# Nanobody variants against a Streptomyces N-acetyltransferase

The nanobody covers a surface of a Streptomyces N-acetyltransferase where strands, a loop and neighbouring helices meet, mixing hydrophobic side chains, charged groups and exposed backbone. All structures and binding outcomes here are computed, and none comes from measurement.

Target sequence: MTRHPRSTRPESGAAPAFHATSAGRPAGPRELLIRDAADREIGRIEFRLCRACGTGHVESVTVAPSWQGQGLAREALHRILPDDLALTWTTSRQTGQGRAFFAAVTEETGIDFPAGQPGCVHLREPG

Starting nanobody: QVQLQESGGGLVQAGGSLRLSCAASGNIFSLYTMGWYRQAPGKEREFVAGIDDDGNTDYADSVKGRFTISRDNAKNTVYLQMNSLKPEDTAVYYCAVLNFALAGPSRKPDYWGQGTQVTVSS

Modelled complex:
């Protein structure tokens, strides 16, 4: 009775995939999508970057509850950080879990993610 | 896998009250921002109320002062107390998981319940 049926382990077989969307304009909204092997969305980061001002803003972070505990949100956050430019980041209001999550990311990256308004006017423009 | 089950909907006269419940499976329920959305016939699903893991609440302007969201983490349950109901509140109400790290409204909720019908007669 220790063997699990193969059909009841939906996460087995392939690692999740990460897909970044393009902003429609500079500093426009962007998403990093997390999808399972069946191409279903299981997580998402909504964010913006303003390279001209050197600012970034994270609006939301979601991971489906059945996929929690696998570090997906942390990996996704690392993927939105540009390799070629250090940005000053802010986030929308953090939950209790959010404060713990961003503290861990800060420890891993050395980058602070305080809650607050986006750091420049370009990050607040519609669309 | 997380499952959400709404209950408490029904038919009520304008000015009346109803209390919706949403039972969820799993211990990690207490870590999420939970919310209620509603969808009236011919309209898009709209945010009604949310409550984060710290107990902070947020409400749509149309329900402020009349609706109260609460949670009981020991029972993995979220409640929506609806007072002073109006015909405009008639809709299917859905419990939803919004996000876990940030309290801002999500445009794409991860999980929904099946919904419970609330009908407010004049």
């Amino acid at each position: 009775m220790t063997r699990h049926p193969r059909s009841t382990r939906p996460e087995s077989g392939a690692a999740p995939a990460f897909h970044a969307t393009s902003a429609g304009r500079p500093a426009g909204p962007r998403e990093l999508l997390i999808r399972d092997a069946a191409d279903r969305e299981i997580g998402r980061i909504e964010f913006r970057l303003c390279r001209a001002c050197g600012t970034g803003h994270v609006e939301s972070v979601t991971v489906a509850p059945s996929w929690q505990g696998q570090g997906l949100a942390r990996e996704a956050l690392h993927r939105i950080l540009p390799d070629d430019l250090a940005l000053t980041w802010t986030t929308s209001r953090q939950t209790g879990q959010g404060r713990a999550f961003f503290a861990a990311v800060t420890e891993e990256t050395g980058i602070d993610f305080p809650a607050g308004q986006p750091g420049c006017v370009h990050l607040r423009e519609p669309g | 896998q997380v499952q959400l089950q709404e209950s408490g909907g029904g038919l009520v006269q304008a000015g009346g009250s109803l209390r919706l419940s949403c039972a969820a499976s799993g211990n990690i329920f207490s870590l999420y921002t939970m919310g209620w959305y509603r969808q009236a016939p011919g309209k898009e699903r709209e945010f009604v109320a949310g409550i984060d893991d710290d107990g902070n609440t947020d409400y749509a302007d149309s329900v402020k002062g009349r609706f109260t969201i609460s949670r009981d983490n020991a029972k993995n349950t979220v409640y929506l107390q609806m007072n002073s109901l109006k015909p405009e509140d008639t809709a299917v109400y859905y419990c939803a998981v919004l996000n876990f790290a940030l309290a801002g409204p999500s445009r794409k909720p991860d999980y929904w319940g099946q919904g419970t019908q609330v009908t407010v007669s004049s």

Numbering is sequential along each chain and follows no antibody scheme. Each variant is made from the baseline, the best design so far, and compared with it.

1. Y32K and D53E come together. In CDR1, Tyr32 touches target Pro65 and hydrogen-bonds to Gln68 and the Val63 backbone; in CDR2, Asp53 bonds to the backbone of target Gly96 and Gln97. Predicted affinity falls. The variant cannot be placed reliably, and either the lost ring or the longer acid could be responsible.

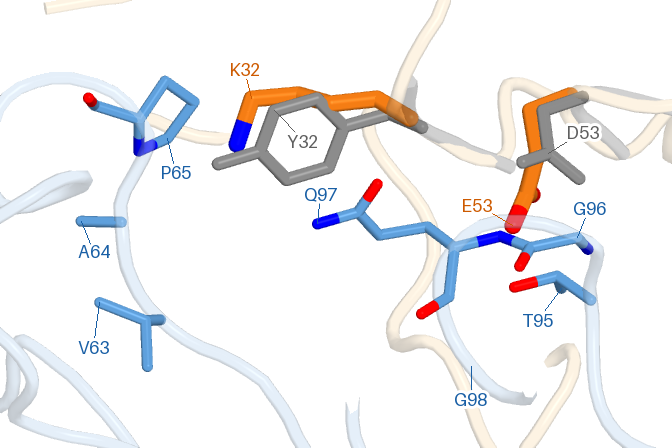
Y32K and D53E laid onto the baseline pose, with old side chains gray, new ones orange, and target residues including Val63, Pro65 and Gly96 blue. Dashes in these pictures mark polar contacts in a single prediction; the description keeps to bonds found in a majority of the models.

2. A103Y and G104E alter CDR3, where Ala103 rests against target Arg93 and pairs with its backbone, while Gly104 only grazes it. The variant scores above the baseline and replaces it. Tyr103 keeps the backbone bond, and Glu104 sits near the like-charged target Glu59. Binder Arg107 gains a salt bridge to target Glu46, while CDR2 loses its contacts with Arg93. A ring against arginine is plausibly favorable, but neither change is isolated.

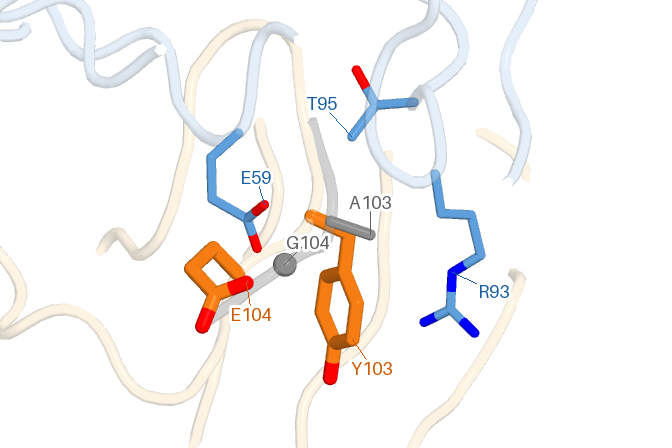
A103Y and G104E beside target Glu59, Arg93 and Thr95.

3. N56D adds a charge at CDR2 Asn56, which has no lasting target contact in the baseline. Predicted affinity is essentially unchanged, and the change is not kept. Asp56 forms a salt bridge with target Arg99, perhaps worth little because binder Asp54 already pairs with that arginine.

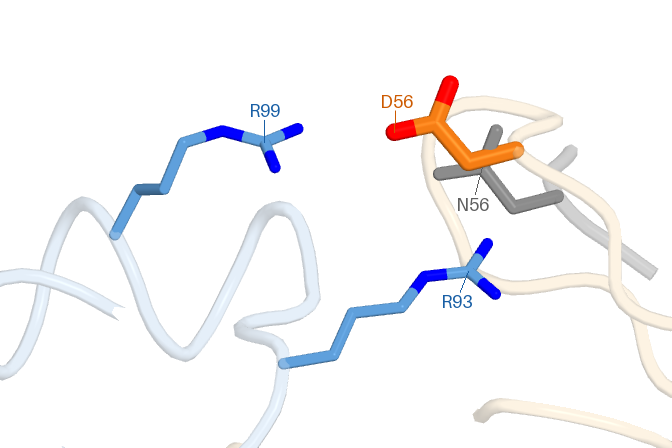
N56D with target Arg93 and Arg99.

4. E104P and R107P put prolines into CDR3. Glu104 lies near target Glu59, and Arg107 pairs with target Glu46 while close to target Arg44. The result is a predicted loss. Pro104 touches target Ser60, but Pro107 makes no stable contact, and binder Tyr32 and Asp53 lose hydrogen bonds. The missing salt bridge or a stiffened loop may outweigh any relief from charge repulsion.

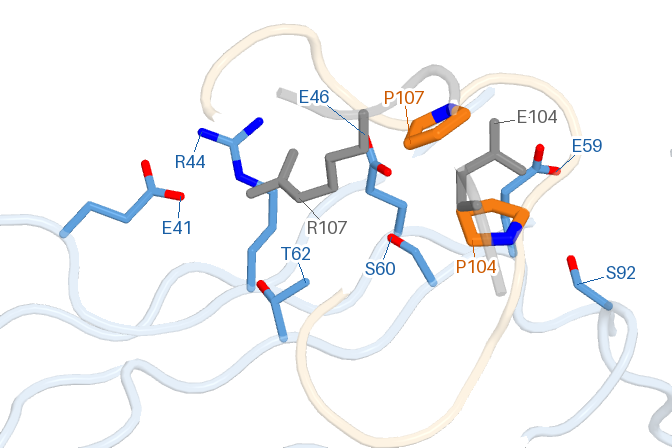
E104P and R107P near target Arg44, Glu46, Glu59 and Ser60.

5. A101F enlarges CDR3 Ala101, which holds target Thr95 through backbone hydrogen bonds. Predicted affinity rises sharply, and this becomes the baseline. The backbone bonds persist, and the new ring nestles among target Val61, Ala73, Gly98 and Phe101. Filling this hydrophobic pocket from an already anchored backbone likely explains the gain.

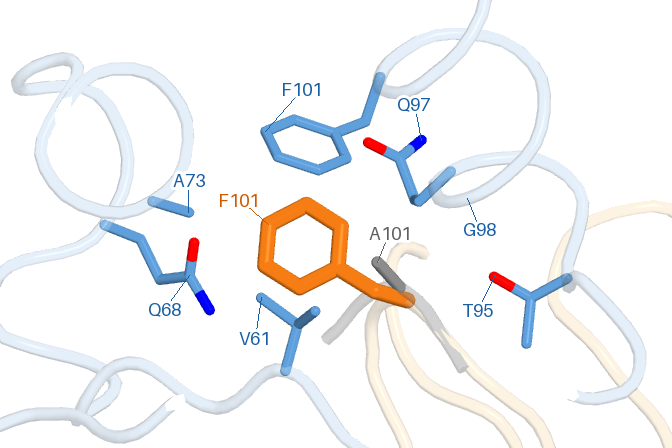
A101F among target Val61, Ala73, Gly98 and Phe101.

6. L102E places an acid where binder Leu102 lies against target Val58, Ser60, Thr91, Ser92, Gln94 and Phe102. The variant is a far poorer predicted binder. No dependable pose emerges, probably because a carboxylate is costly to bury beside valine and phenylalanine, with target Glu59 also nearby.

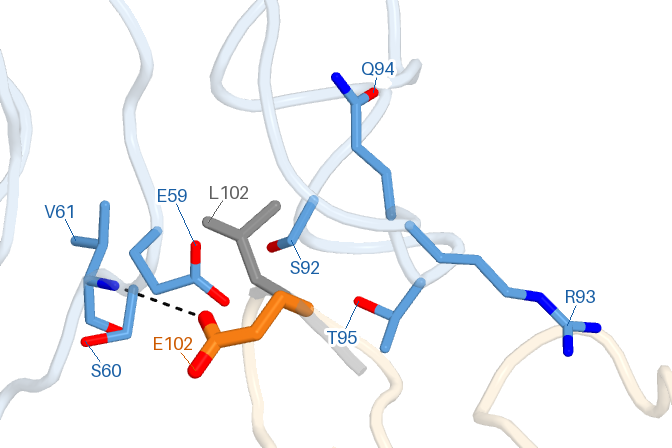
L102E with target Glu59, Ser60, Ser92 and Gln94.

7. R107Q neutralizes binder Arg107, the salt-bridge partner of target Glu46. This is predicted to weaken binding greatly. Gln107 only brushes Glu46, and binder Tyr32 loses its hydrogen bond to target Gln68. The lost charge pair may contribute, though the contacts hardly explain so large a drop.

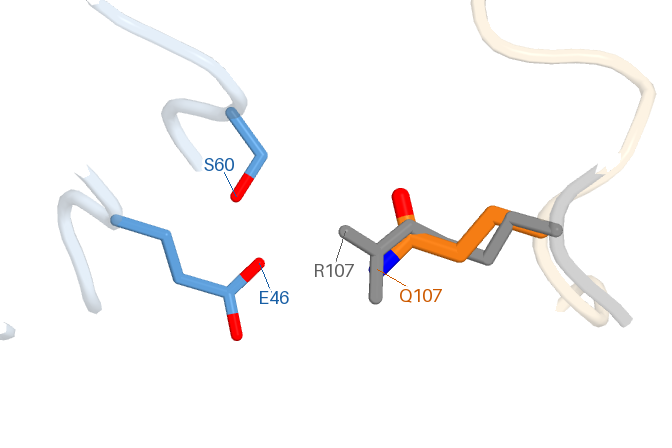
R107Q with target Glu46 and Ser60.

8. T33I and F101G change binder Thr33, which skims target Thr95, and binder Phe101, which fills the pocket by target Val61 and Ala73. The pair scores far below the baseline, with no reliable placement. Emptying the pocket and loosening the backbone is the likelier cause, although T33I is not tested alone.

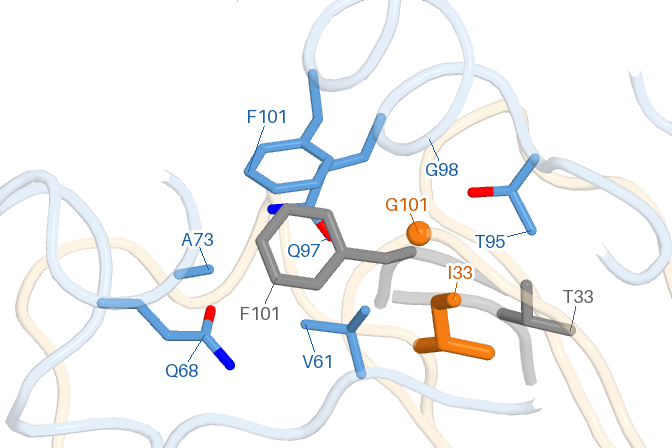
T33I and F101G with target Val61, Ala73, Thr95 and Phe101.

9. D54L replaces CDR2 Asp54, which forms a salt bridge with target Arg99. Predicted affinity falls. Leu54 leans on target Gly96 instead, and this modest nonpolar contact apparently cannot replace the charge pair.

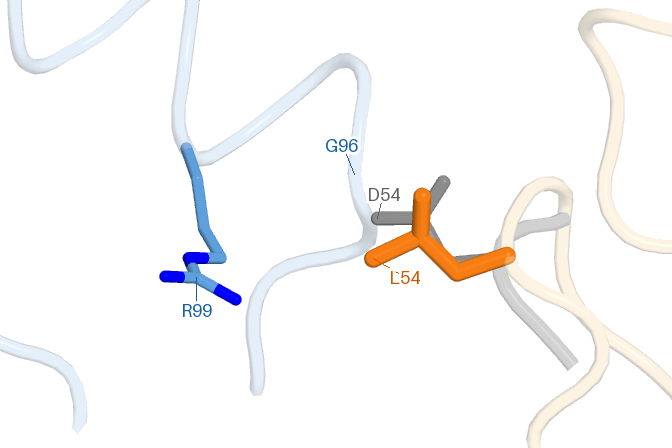
D54L beside target Gly96 and Arg99.

10. Y103Q removes the ring of binder Tyr103, which lies against target Arg93 and bonds to its backbone. A large predicted loss follows. The bound arrangement becomes uncertain, suggesting that a flexible amide is a poor substitute for a flat ring beside arginine. Ring loss may not be the whole reason, since the starting design docks with alanine here.

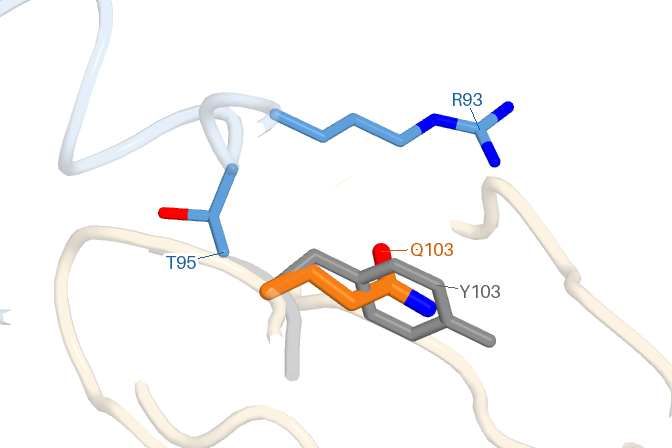
Y103Q beside target Arg93 and Thr95.

11. F100I changes CDR3 Phe100, which in this baseline contacts target Gln68 and Gln97 and bonds through its backbone to target Thr95. The variant scores below the baseline. Ile100 scarcely reaches Thr95, and binder Tyr32 loses its bond to Gln68. The shorter, branched side chain probably cannot span the two glutamines.

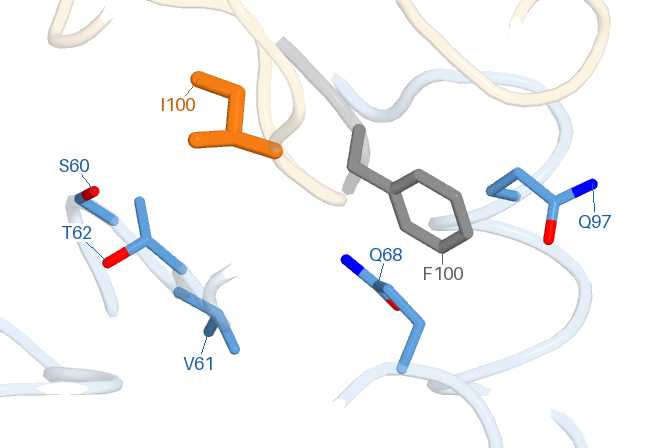
F100I with target Val61, Gln68 and Gln97.

12. L102I moves the branch point of binder Leu102, which sits in the site lined by target Val58, Thr91, Gln94 and Phe102. The change is predicted to weaken binding. Ile102 retains target Ser60, Ser92 and Phe102 but loses Val58, Thr91 and Gln94, so shape seems to matter as well as hydrophobicity.

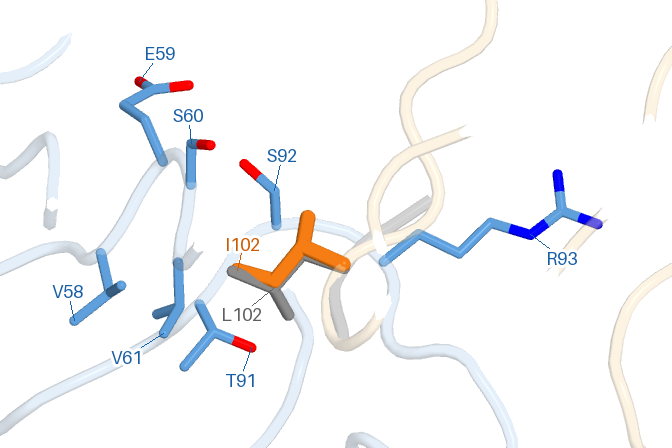
L102I with target Val58, Ser60, Thr91 and Ser92.

13. Y103W enlarges the ring of binder Tyr103, which rests on target Arg93. The variant is a better predicted binder and is carried forward as the baseline. Trp103 keeps the same contacts, and the backbone of binder Thr57 gains a hydrogen bond to Arg93. The broader ring may cover the arginine better. Binder Arg107 loses its bridge to target Glu46, so that pairing appears dispensable here.

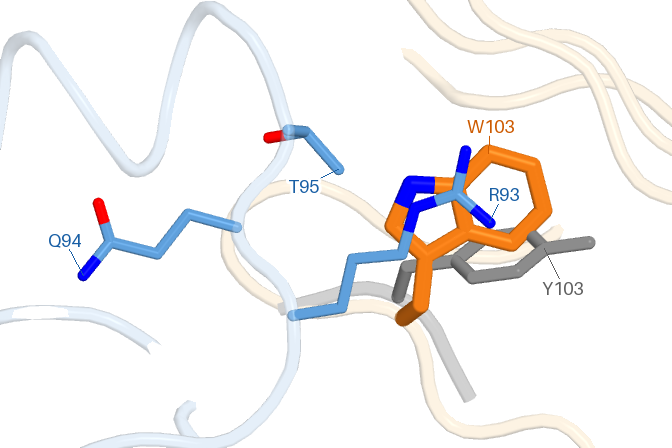
Y103W with target Arg93, Gln94 and Thr95.

14. L31F and F100G alter CDR1 Leu31, which just reaches target Gln97, and CDR3 Phe100, which touches target Gln68 and Gln97. Together they give a predicted loss. Phe31 settles against Gln97, and binder Asn99 bonds to target Val63 and Gln68, but Gly100 makes only glancing contacts. The additions seemingly fail to make up for the missing CDR3 ring.

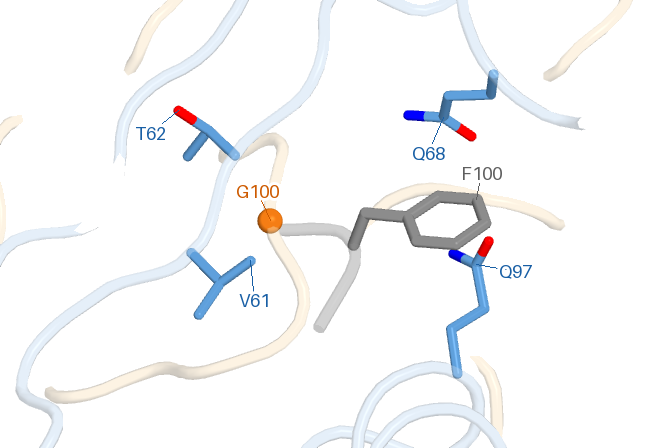
F100G with target Val61, Thr62, Gln68 and Gln97.

15. F100G alone removes the same ring from between target Gln68 and Gln97. Predicted affinity falls. Gly100 keeps the backbone bond to target Thr95, but binder Glu104 loses a hydrogen bond to target Ser60, and binder Tyr111 leaves target Pro65. As with isoleucine, the result suggests that the ring supplies contact and helps seat the loop.

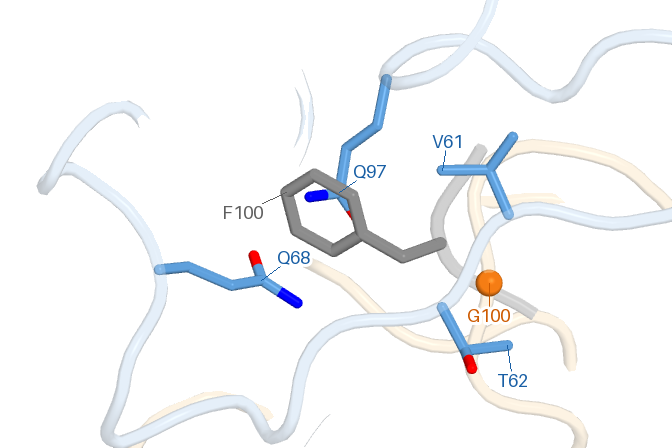
F100G as a single change, near target Val61, Thr62, Gln68 and Gln97.

16. D52L and W103Y change binder Asp52, which touches target Thr95, and binder Trp103, which lies on target Arg93. The variant scores about level with the baseline and is not adopted. Both new residues keep those contacts, while binder Thr57 loses its bond to Arg93. Since tyrosine otherwise scores below tryptophan, Leu52 may compensate, but it is not tested alone.

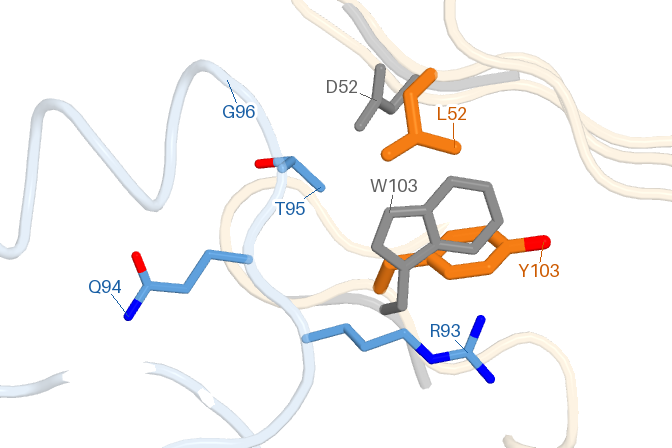
D52L and W103Y with target Arg93, Thr95 and Gly96.

17. L102F puts a ring where binder Leu102 meets target Val58, Ser60, Ser92, Gln94 and Phe102. It makes a poorer predicted binder. The ring keeps these neighbours and adds target Val61 and Thr91; new salt bridges form elsewhere, and binder Thr57 loses its bond to target Arg93. The contacts do not explain the loss, though crowding is possible.

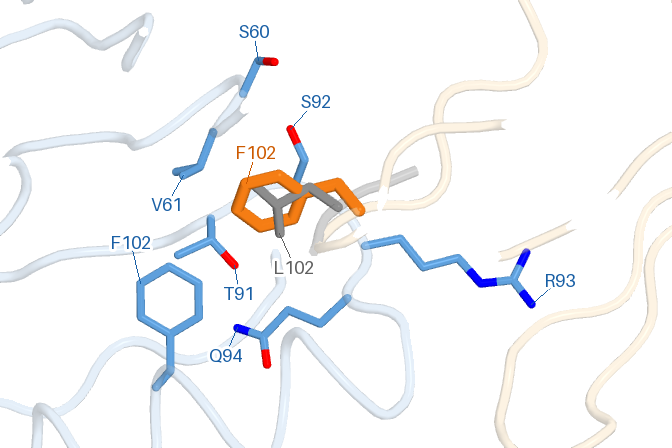
L102F with target Val61, Thr91, Gln94 and Phe102.

The best design overall is variant 13, a far better predicted binder than the start. It carries A101F, G104E and A103W, the last reached by way of tyrosine.

Final sequence: QVQLQESGGGLVQAGGSLRLSCAASGNIFSLYTMGWYRQAPGKEREFVAGIDDDGNTDYADSVKGRFTISRDNAKNTVYLQMNSLKPEDTAVYYCAVLNFFLWEPSRKPDYWGQGTQVTVSS

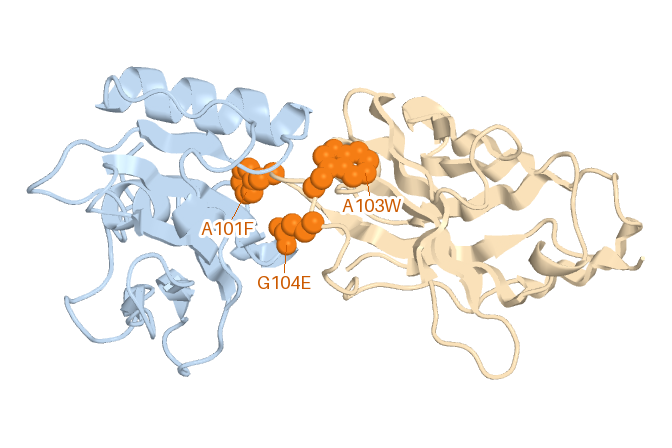
The final complex, with the target pale blue, the binder pale orange and side chains that differ from the start as orange spheres.

The predictions favor an interface carried by CDR3 positions 100 to 103, with their backbone hydrogen-bonded to target Arg93 and Thr95. They prefer phenylalanine at 100 against target Gln68 and Gln97, phenylalanine at 101 in the hydrophobic pocket, leucine at 102, and a broad aromatic ring at 103 against Arg93. Around this core, they favor aspartate at binder position 54 facing target Arg99, and arginine over glutamine at 107, for less certain reasons. Binder Tyr32, Asp53 and Glu104 supply hydrogen bonds, though none is changed alone.

The changes to avoid, by these predictions, are removing the rings at 100, 101 or 103, putting an acid, a ring or a different branch at 102, and trading the acid at 54 for a hydrophobic side chain. Added contacts or salt bridges alone do not reliably raise predicted affinity.